# Reading the Interface of a Three-Helix Minibinder on Pyrophosphorylase

The target is Pyrophosphorylase, or possibly one domain of it.

Target sequence: MSRVLSTEQAKAAIGQVQSIINGGFTDQISALDAQGRVLSDPNVWDGPLAAQFRGSTWPETKAALDKAKEELEQLRGQLQKISQDIFSAGGGA

The binder is a 64-residue minibinder with three helices; helices 2 and 3 supply nearly all of its contacts.

Starting binder sequence: MSLKDIVKEAFESSGDDDPDLLDFMLDAAEEVEEDPDISPKVASTILSFFVTLIKLRRRMRRRS

Predicted complex (target, then binder):
Amino acid sequence: MSRVLSTEQAKAAIGQVQSIINGGFTDQISALDAQGRVLSDPNVWDGPLAAQFRGSTWPETKAALDKAKEELEQLRGQLQKISQDIFSAGGGA
Amino acid sequence: MSLKDIVKEAFESSGDDDPDLLDFMLDAAEEVEEDPDISPKVASTILSFFVTLIKLRRRMRRRS
Repeated sequence: MSRVLSTEQAKAAIGQVQSIINGGFTDQISALDAQGRVLSDPNVWDGPLAAQFRGSTWPETKAALDKAKEELEQLRGQLQKISQDIFSAGGGA
Repeated sequence: MSLKDIVKEAFESSGDDDPDLLDFMLDAAEEVEEDPDISPKVASTILSFFVTLIKLRRRMRRRS
């Protein structure tokens, strides 16, 4: 397997991976975070099940979402560094 | 088909096996149908949260 594709092929492949990582996962994580914050407001949803959501369901989900987001950002940073190293070595060409 | 049935089928179809999460989702679906103080917007948000969460958990498992 070739270690390095052409500069334009490498740039395109990195961009495609970044888009896959950022698009669907990031959007779903952001939606869940926003929805969870809304549902945690007792002025919006209150009662015994809402209290259970605030006390356990949401904190557990929030922790899992934060971990997933951290992993995606870490991967994004690794891909960004690879892209920067490739383009810096070629002088932006 | 009741909201409870929809949520149960979605959860089971995803291959998820967290019984505490399933129990909460079913209880919330029942509350959405029974509690007149829950607005249609809040009900939609609760269901959208569950569906989105089920789909995301499935993707994170990569086995369903």

What does the site offer? Mostly it is a greasy surface on the target's helices: Phe25, Leu32, Leu39, Leu49, Phe53, Trp58 and Leu65 among others. Glutamines at 28, 35 and 52 add polar spots, and a loop from Val44 to Gly47 presents Trp45. A partner therefore needs hydrophobic bulk, plus a few polar groups in the right places.

Everything below, structures and outcomes alike, is computed; nothing here has been measured in an assay. Each variant is compared with the parent, the best design up to that point.

## Phe24 and its patch

What if the ring at binder position 24 gives way to a flexible chain, while three other positions change too? The mutations are F24M/D27E/T52Y/R59W. In the parent, Phe24 packs on the target's Leu49, Gln52, Phe53 and Thr57, and Asp27 on Leu49. Thr52 packs on Gln28 and Leu32; Arg59 packs on Phe25 and hydrogen-bonds to Gln28.

Result: the variant comes out far behind in the prediction, so the parent stays. The model finds no reliable placement, leaving no new contacts to read. One plausible reason is the loss of arginine's charge and hydrogen bond at 59, though the four mutations cannot be separated.

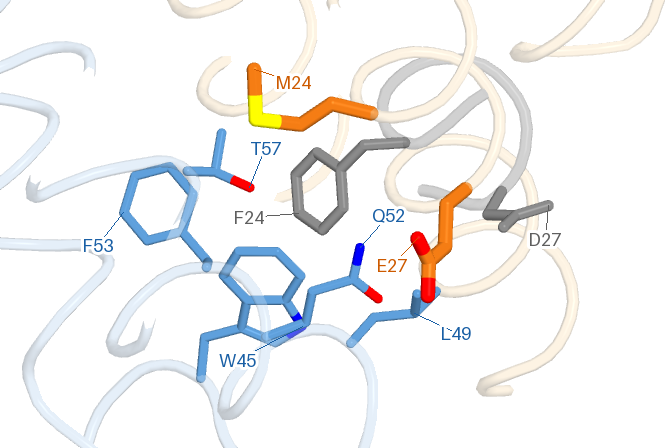
Close-up of F24M and D27E laid onto the parent's pose, with the old side chains gray, the new ones orange, and the target's Trp45, Leu49, Gln52, Phe53 and Thr57 blue. Throughout, dashed lines are the polar contacts of just the one model drawn; the discussion ignores those that don't recur across predictions.

Can position 24 carry a charge instead? This variant is F24R/E31I/F49L/L53Q. Phe24 sits as before. Glu31 hydrogen-bonds to the target's Trp45 and packs on Leu49. Phe49 has the broadest reach, touching Leu32, Gln35, Gly36, Leu39, Phe53 and Trp58, while Leu53 packs on Leu32 and Thr61.

Result: computed binding goes down by a large margin, and the parent is kept. Again the binder's position cannot be trusted. Charged arginine and polar glutamine probably suit these greasy surroundings poorly, but no single mutation can be blamed.

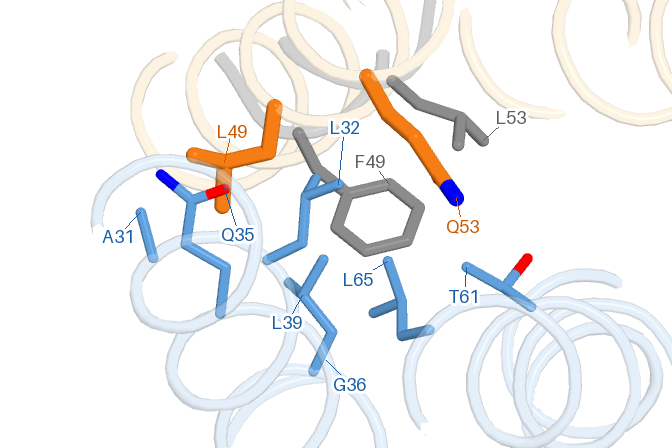
Close-up of F49L and L53Q laid onto the parent's pose, with the target's Ala31, Leu32, Gln35, Gly36, Leu39, Thr61 and Leu65.

Is any ring enough at 24? The mutations are F24Y/E31D/I38N/F49M. Phe24, Glu31 and Phe49 hold the contacts already described, and Ile38, in the loop before helix 3, only grazes the target's Trp45.

Result: the variant is expected to be a weaker binder, by a plain rather than a large margin, and the parent survives. No dependable contacts emerge. Methionine removes the aromatic ring at 49, which may matter, but the tyrosine at 24 is not tested alone.

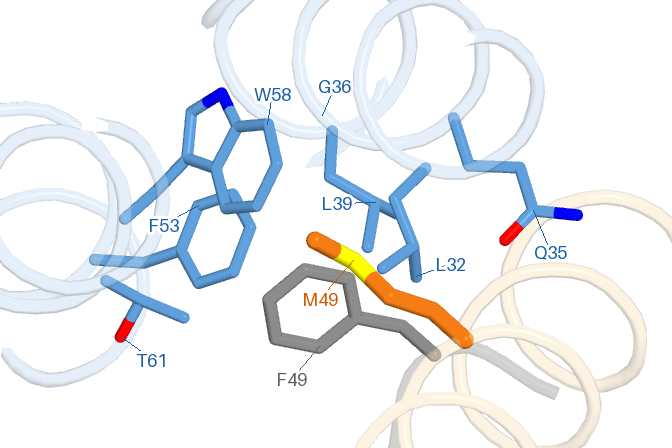
Close-up of F49M, with the target's Leu32, Gln35, Gly36, Leu39, Phe53, Trp58 and Thr61.

## Where helix 2 meets helix 3

Would more grease on helix 2 help? The variant is D27L/E31F/S48K/R59H. Asp27 packs on the target's Leu49, and Glu31 adds its hydrogen bond to Trp45. Ser48 hydrogen-bonds to Gln35, and Arg59 reaches Phe25 and Gln28.

Result: predicted affinity is much lower, and the parent does not change. The modelled complex has no settled arrangement. Phenylalanine cannot replace the hydrogen bond from Glu31's charged side chain, a likely cost among four simultaneous mutations.

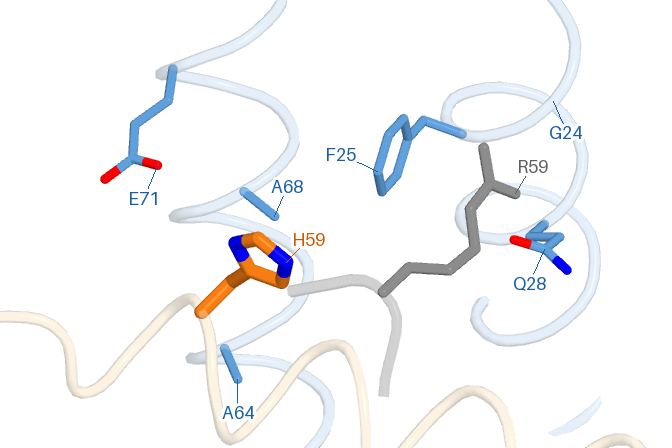
Close-up of R59H laid onto the parent's pose, with the target's Gly24, Phe25, Gln28, Ala64, Ala68 and Glu71.

What if leucine appears at three positions at once? The mutations are F24L/E31L/T45L/S48H. Thr45 packs on the target's Gln35 and Leu39; Phe24, Glu31 and Ser48 play the roles given above.

Result: this set is expected to hurt badly, and the parent carries on. Its contacts cannot be assigned with confidence. Leucine is hydrophobic but has no aromatic ring, so the exchange at 24 may be costly; the effect of leucine at 45 stays hidden in the group.

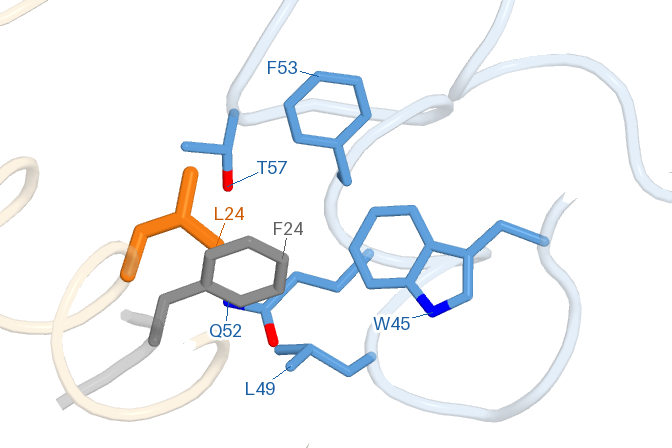
Close-up of F24L, with the target's Trp45, Leu49, Gln52, Phe53 and Thr57.

How much do small trims matter? The variant is D27N/S48T/F49L/L56S. Asp27 packs on the target's Leu49, Ser48 bonds to Gln35, and Phe49 covers its wide patch. Leu56 packs on Phe25, Ile29 and Leu32.

Result: far behind the parent, which remains in place. There is no firm pose to interpret. Serine puts a small polar group where leucine had met three hydrophobic residues, a probable weakness, though the loss of the ring at 49 could weigh as much.

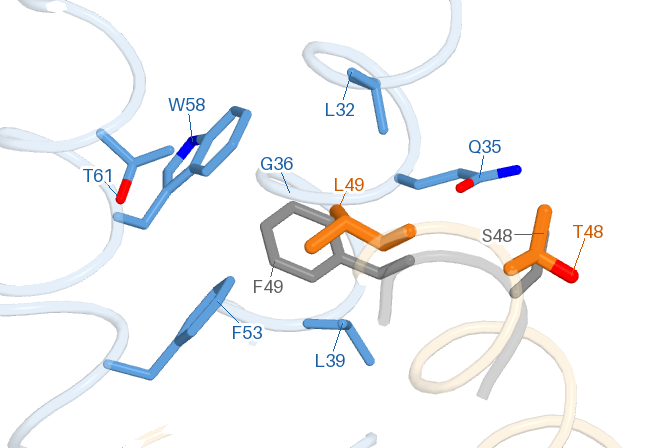
Close-up of F49L and S48T, with the target's Leu32, Gln35, Gly36, Leu39, Phe53, Trp58 and Thr61.

What about the residues with lighter duties? The mutations are A28G/I38E/I46V/T52N. Ala28 lightly touches the target's Leu49 and Ile38 lightly touches Trp45. Ile46 packs on Leu39 and Trp45, and Thr52 on Gln28 and Leu32.

Result: computed binding falls steeply, and the parent holds its place. The prediction cannot say where the new side chains land. Glutamate's charge beside Trp45 is one possible problem; the other three mutations remain possible causes too.

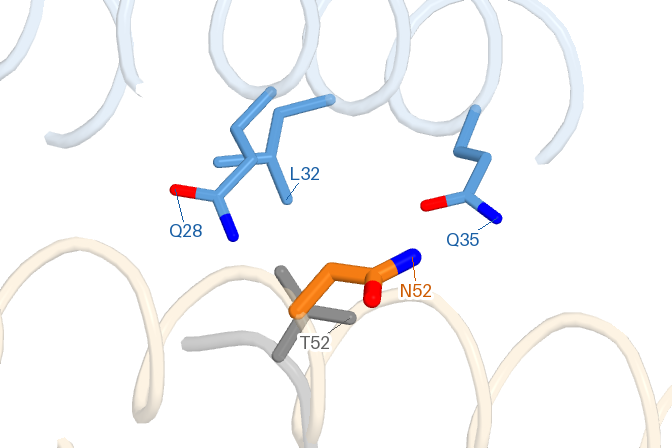
Close-up of T52N, with the target's Gln28, Leu32 and Gln35.

## The face of helix 3

Can the greasy face be reshaped without being emptied? The variant is I46L/F49Y/L56V/S64Q. Ile46 packs on the target's Leu39 and Trp45, Phe49 on its six-residue patch, and Leu56 on Phe25, Ile29 and Leu32. Ser64 has no lasting contact.

Result: the variant comes out ahead in the prediction, a plain gain, and becomes the new parent. Leu46 and Tyr49 keep their predecessors' contacts, while Val56 exchanges Ile29 for Gln28. Elsewhere, Glu31 gains a hydrogen bond to the backbone of the target's Leu49, and the binder's Val32 packs on Trp45. Tyrosine keeps the ring and adds a polar hydroxyl, which may suit a patch containing Gln35, but the gain belongs to the set.

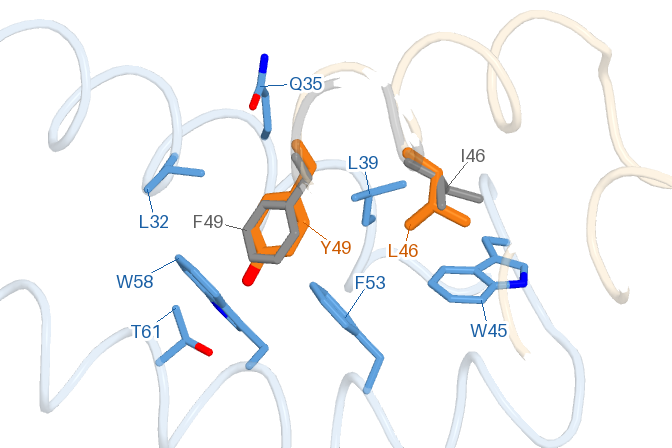
Close-up of F49Y and I46L, with the target's Leu32, Gln35, Leu39, Trp45, Phe53, Trp58 and Thr61.

Does leucine at 45 fare differently in different company? The mutations are D5A/T45L/T52G. Asp5 lies away from the target, Thr45 now packs on the target's Leu39, and Thr52 touches Gln28 and Leu32.

Result: predicted affinity is about level, so the parent is retained. Leu45 reaches Gln35, Val38 and Leu39, and the binder's Met60 gains Ala68. Against that, Gly52 only brushes Leu32, and Glu31 loses its hydrogen bond to the backbone of Leu49. Gains and losses may offset each other.

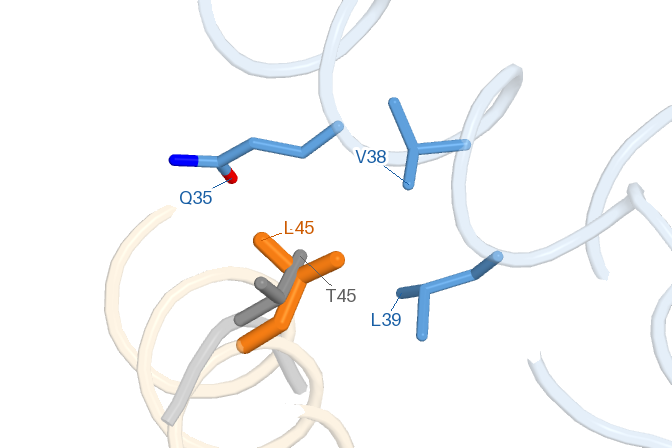
Close-up of T45L, with the target's Gln35, Val38 and Leu39.

Are hydrophobic residues interchangeable here? The variant is F24L/V42I/L53I/V56A. Phe24 keeps its four partners, and Val42 packs on the target's Val44 and Trp45. Leu53 packs on Leu32, and Val56 on Phe25, Gln28 and Leu32.

Result: the variant is expected to be a much weaker binder, and the parent is untouched. No trustworthy new contacts appear. All four replacements are nonpolar, so greasiness alone seems not to be enough; lost aromaticity at 24 and lost size at 56 are both candidates.

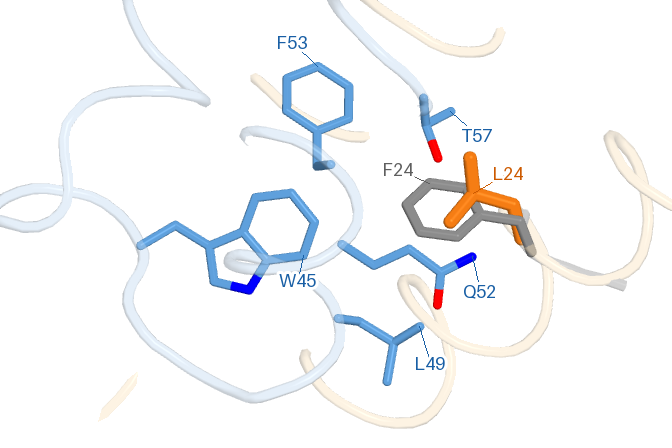
Close-up of F24L laid onto the parent's pose, with the target's Trp45, Leu49, Gln52, Phe53 and Thr57.

Must position 49 hold a ring? The mutations are A28V/E31D/Y49N. Ala28 packs on the target's Trp45. Glu31 hydrogen-bonds to Trp45 and to the backbone of Leu49, and packs on Gly47 and Leu49. Tyr49 covers the same six residues as Phe49 did.

Result: a large drop in the prediction, and the parent is unchanged. The complex is not confidently placed. Asparagine is small, polar and ringless, so it probably fills this patch poorly, although the shorter acid at 31 may add to the harm.

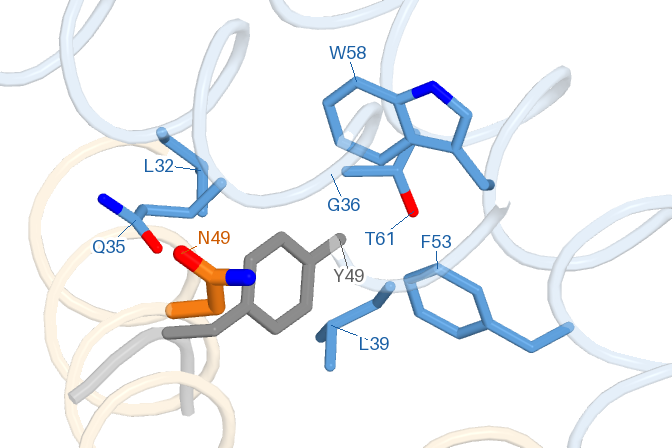
Close-up of Y49N, with the target's Leu32, Gln35, Gly36, Leu39, Phe53, Trp58 and Thr61.

What does glycine at 52 do alongside new positive charge? The variant is D37R/A43R/T52G. Asp37 and Ala43 have no steady contact with the target, while Thr52 packs on Gln28 and Leu32.

Result: computed binding goes up plainly, and this becomes the parent. Yet the contacts do not explain it. Both arginines stay clear of the target, Gly52 merely brushes Leu32, Val42 loses Trp45, and Ser48 loses its hydrogen bond to Gln35. The one listed gain is a hydrogen bond from Glu31 to the backbone of the target's Ala50.

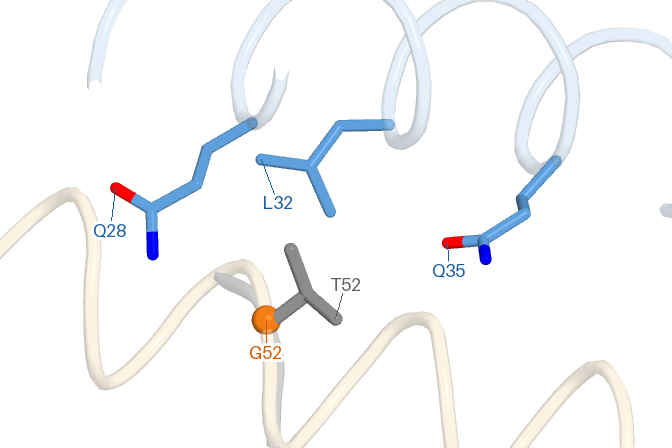
Close-up of T52G, with the target's Gln28, Leu32 and Gln35.

## The Trp45 loop and Glu31

Does a light touch on Trp45 count? The mutations are K8R/D17P/I38T. Lys8 and Asp17 are not in steady contact with the target; Ile38 grazes Trp45.

Result: the variant comes out behind, plainly but not drastically, and the parent stands. Here the pose is readable. Thr38 loses the touch on Trp45, though Val42 regains it. Glu31 loses its hydrogen bonds to Trp45 and to the backbone of Leu49, along with its packing on Gly47. Threonine is smaller and more polar than isoleucine, which may contribute, but proline at 17 cannot be excluded.

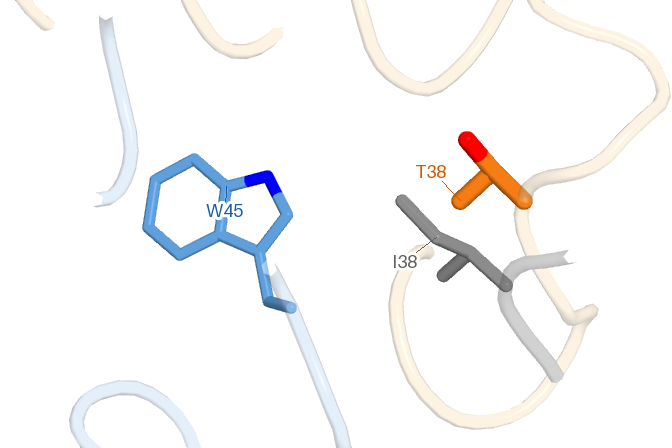
Close-up of I38T, with the target's Trp45.

What if the hydroxyl at 49 goes, along with bulk nearby? The variant is F24L/D27E/Y49F/L53A. Phe24 and Tyr49 cover their usual patches, Asp27 packs on the target's Leu49, and Leu53 on Leu32 and Thr61.

Result: predicted affinity is far lower, and the parent is kept. The new contacts cannot be resolved. The starting design already used phenylalanine at 49, so the missing ring at 24 or the small alanine at 53 seems a likelier source of trouble.

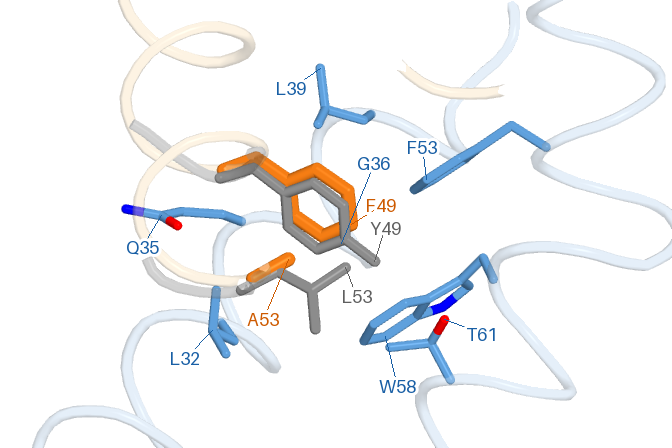
Close-up of Y49F and L53A laid onto the parent's pose, with the target's Leu32, Gln35, Gly36, Leu39, Phe53, Trp58 and Thr61.

Can the charge at 31 be reversed? The mutations are E31R/G52Q/K55I. Glu31 hydrogen-bonds to the target's Trp45 and to the backbones of Leu49 and Ala50, and packs on Gly47 and Leu49. Gly52 just reaches Leu32, and Lys55 just reaches Gln28.

Result: expected to hurt severely, so nothing is carried forward. The model commits to no pose. Arginine replaces a negative side chain with a positive one and cannot simply inherit its bonds, though the mutations at 52 and 55 may also matter.

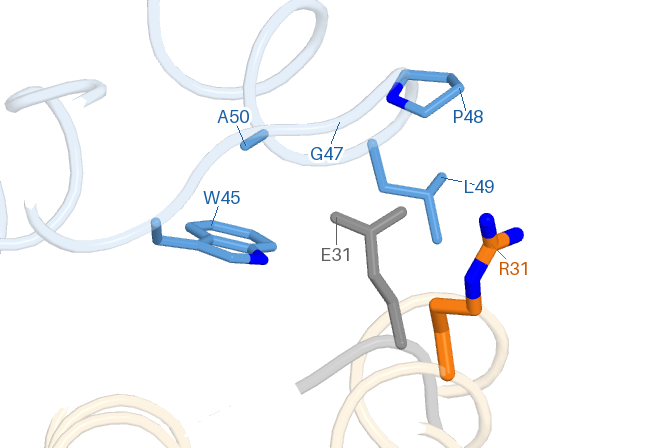
Close-up of E31R, with the target's Trp45, Gly47, Pro48, Leu49 and Ala50.

## From Leu39 to Leu72

Is a salt bridge worth exchanging for grease? The variant is L3R/S13A/T45L/R63L. Leu3 and Ser13 do not steadily touch the target. Thr45 packs on Gln35 and Leu39, and Arg63 forms a salt bridge with Glu71.

Result: the variant is expected to be a stronger binder, by a plain margin, and becomes the parent. Leu45 packs on Gln35, Val38 and Leu39, and Leu63 on Leu72. The binder's Ile38 gains Trp45, and Met60 gains Ala68. The costs are the salt bridge, Asp27's packing on Leu49, and Glu31's contacts with Gly47 and the backbone of Ala50. Added hydrophobic contact may outweigh these, but the credit is shared.

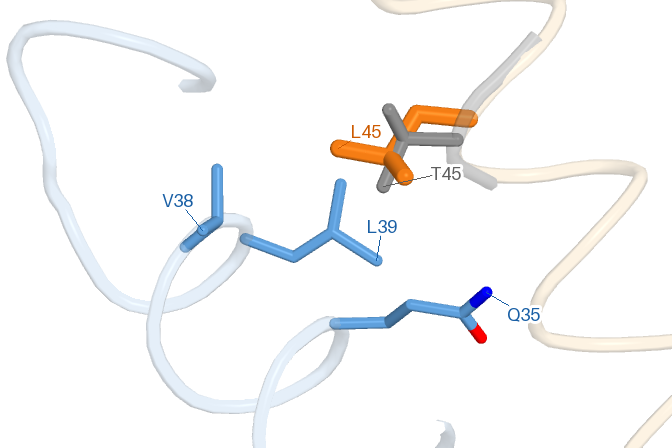
Close-up of T45L, with the target's Gln35, Val38 and Leu39.

Can tyrosine stand in for Arg59? The mutations are F24M/V42A/R59Y. Phe24 keeps its patch and Val42 packs on the target's Val44. Arg59 packs on Phe25 and Gln28, and hydrogen-bonds to Gln28 and to the backbone of Ile20.

Result: well behind in the prediction, with the parent retained. No interface can be read with confidence. Tyrosine lacks arginine's positive charge and may not recover its polar contacts; the smaller alanine at 42 is another suspect.

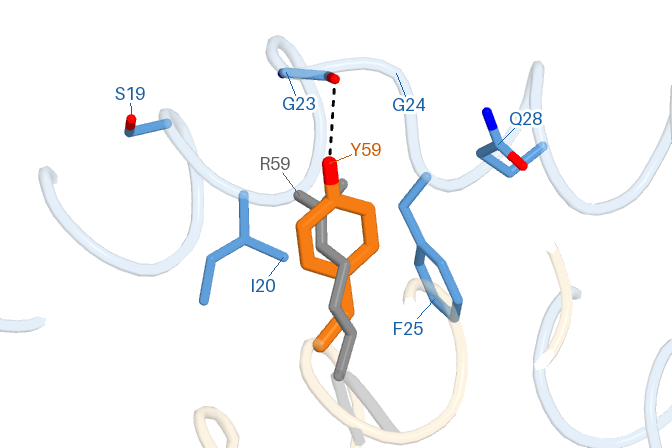
Close-up of R59Y, with the target's Ser19, Ile20, Gly23, Gly24, Phe25 and Gln28.

And if tyrosine takes both 24 and 59? The variant is F24Y/E31I/G52L/R59Y. Phe24 and Arg59 are as just described. Glu31 packs on the target's Leu49 and hydrogen-bonds to its backbone, and Gly52 hardly meets Leu32.

Result: computed binding drops sharply, and the parent remains. The new arrangement is too uncertain to describe. Isoleucine cannot make Glu31's side-chain hydrogen bond, a likely loss, but its share cannot be separated from the rest.

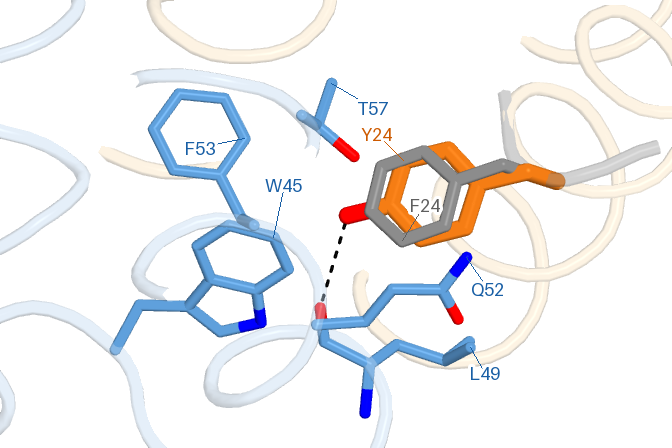
Close-up of F24Y, with the target's Trp45, Leu49, Gln52, Phe53 and Thr57.

Will this greasy surface accept several positive charges? The mutations are E31R/V42A/M60R/L63K. Glu31 and Val42 keep the contacts just given, Met60 packs on the target's Phe25 and Ala68, and Leu63 on Leu72.

Result: the variant falls far behind, and the parent stands. No confident contacts replace the old ones. A charge at 60 probably sits badly beside Phe25 and Ala68, while reversal at 31 offers a second explanation.

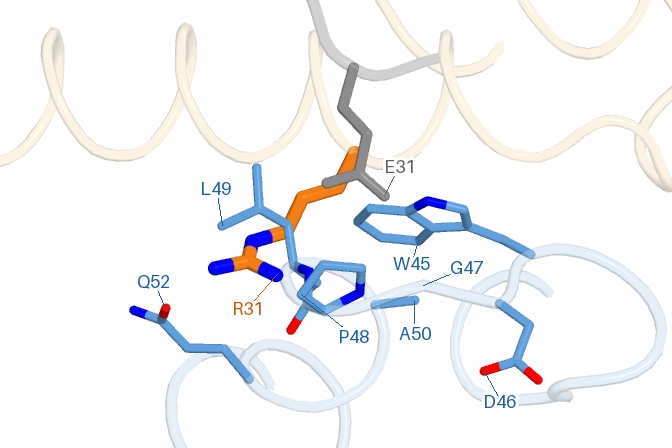
Close-up of E31R laid onto the parent's pose, with the target's Trp45, Asp46, Gly47, Pro48, Leu49, Ala50 and Gln52.

## The whole interface

The best design overall is the parent established by L3R/S13A/T45L/R63L, which also carries the mutations of the two earlier gains. It is predicted to be a far stronger binder than the start, with a confidently modelled interface.

Final binder sequence: MSRKDIVKEAFEASGDDDPDLLDFMLDAAEEVEEDPRISPKVRSLLLSYFVGLIKVRRRMRRLQ

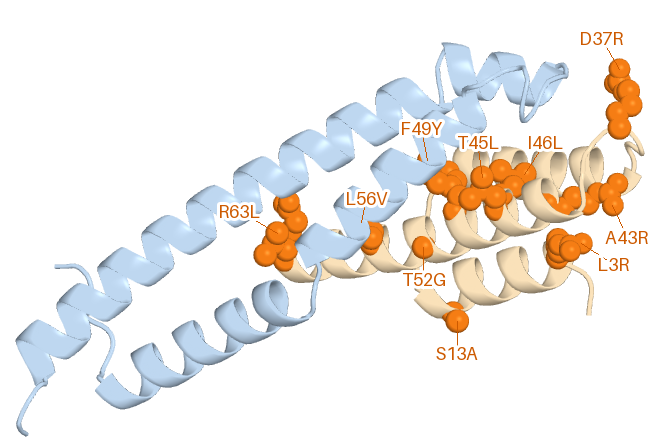
The whole final complex, with the target pale blue, the binder pale orange, and the side chains that differ from the start shown as orange spheres.

## What this target wants from a binder

The predictions favor a binder with two aromatic anchors. Phe24 meets the target's Leu49, Gln52, Phe53 and Thr57; every variant that replaces it, even with tyrosine, falls behind, though always with companions. Position 49 favors phenylalanine or tyrosine; leucine, methionine and asparagine appear only in losing sets.

Around them, the predictions favor fitted hydrophobic side chains: leucine at 46 and 53, valine at 42, leucine or valine at 56, and methionine at 60. Leucine at 45 and 63 belongs to the best design, but leucine at 45 has also appeared in a level set and a losing one. Ile38 adds contact with Trp45.

Two polar positions deserve protection. Glu31 serves the Trp45–Leu49 region, and Arg59 serves Gln28 and the backbone of Ile20. No tested replacement at either comes out ahead. Glycine at 52 is compatible with gains despite making little contact, for reasons the contacts leave open.

What is best avoided? The predictions advise against removing the ring at 24 or 49, reversing the charge at 31, or placing polar or charged groups against the greasy patches. Since mutations were tested in groups, these are well-supported preferences, not proven single-residue effects.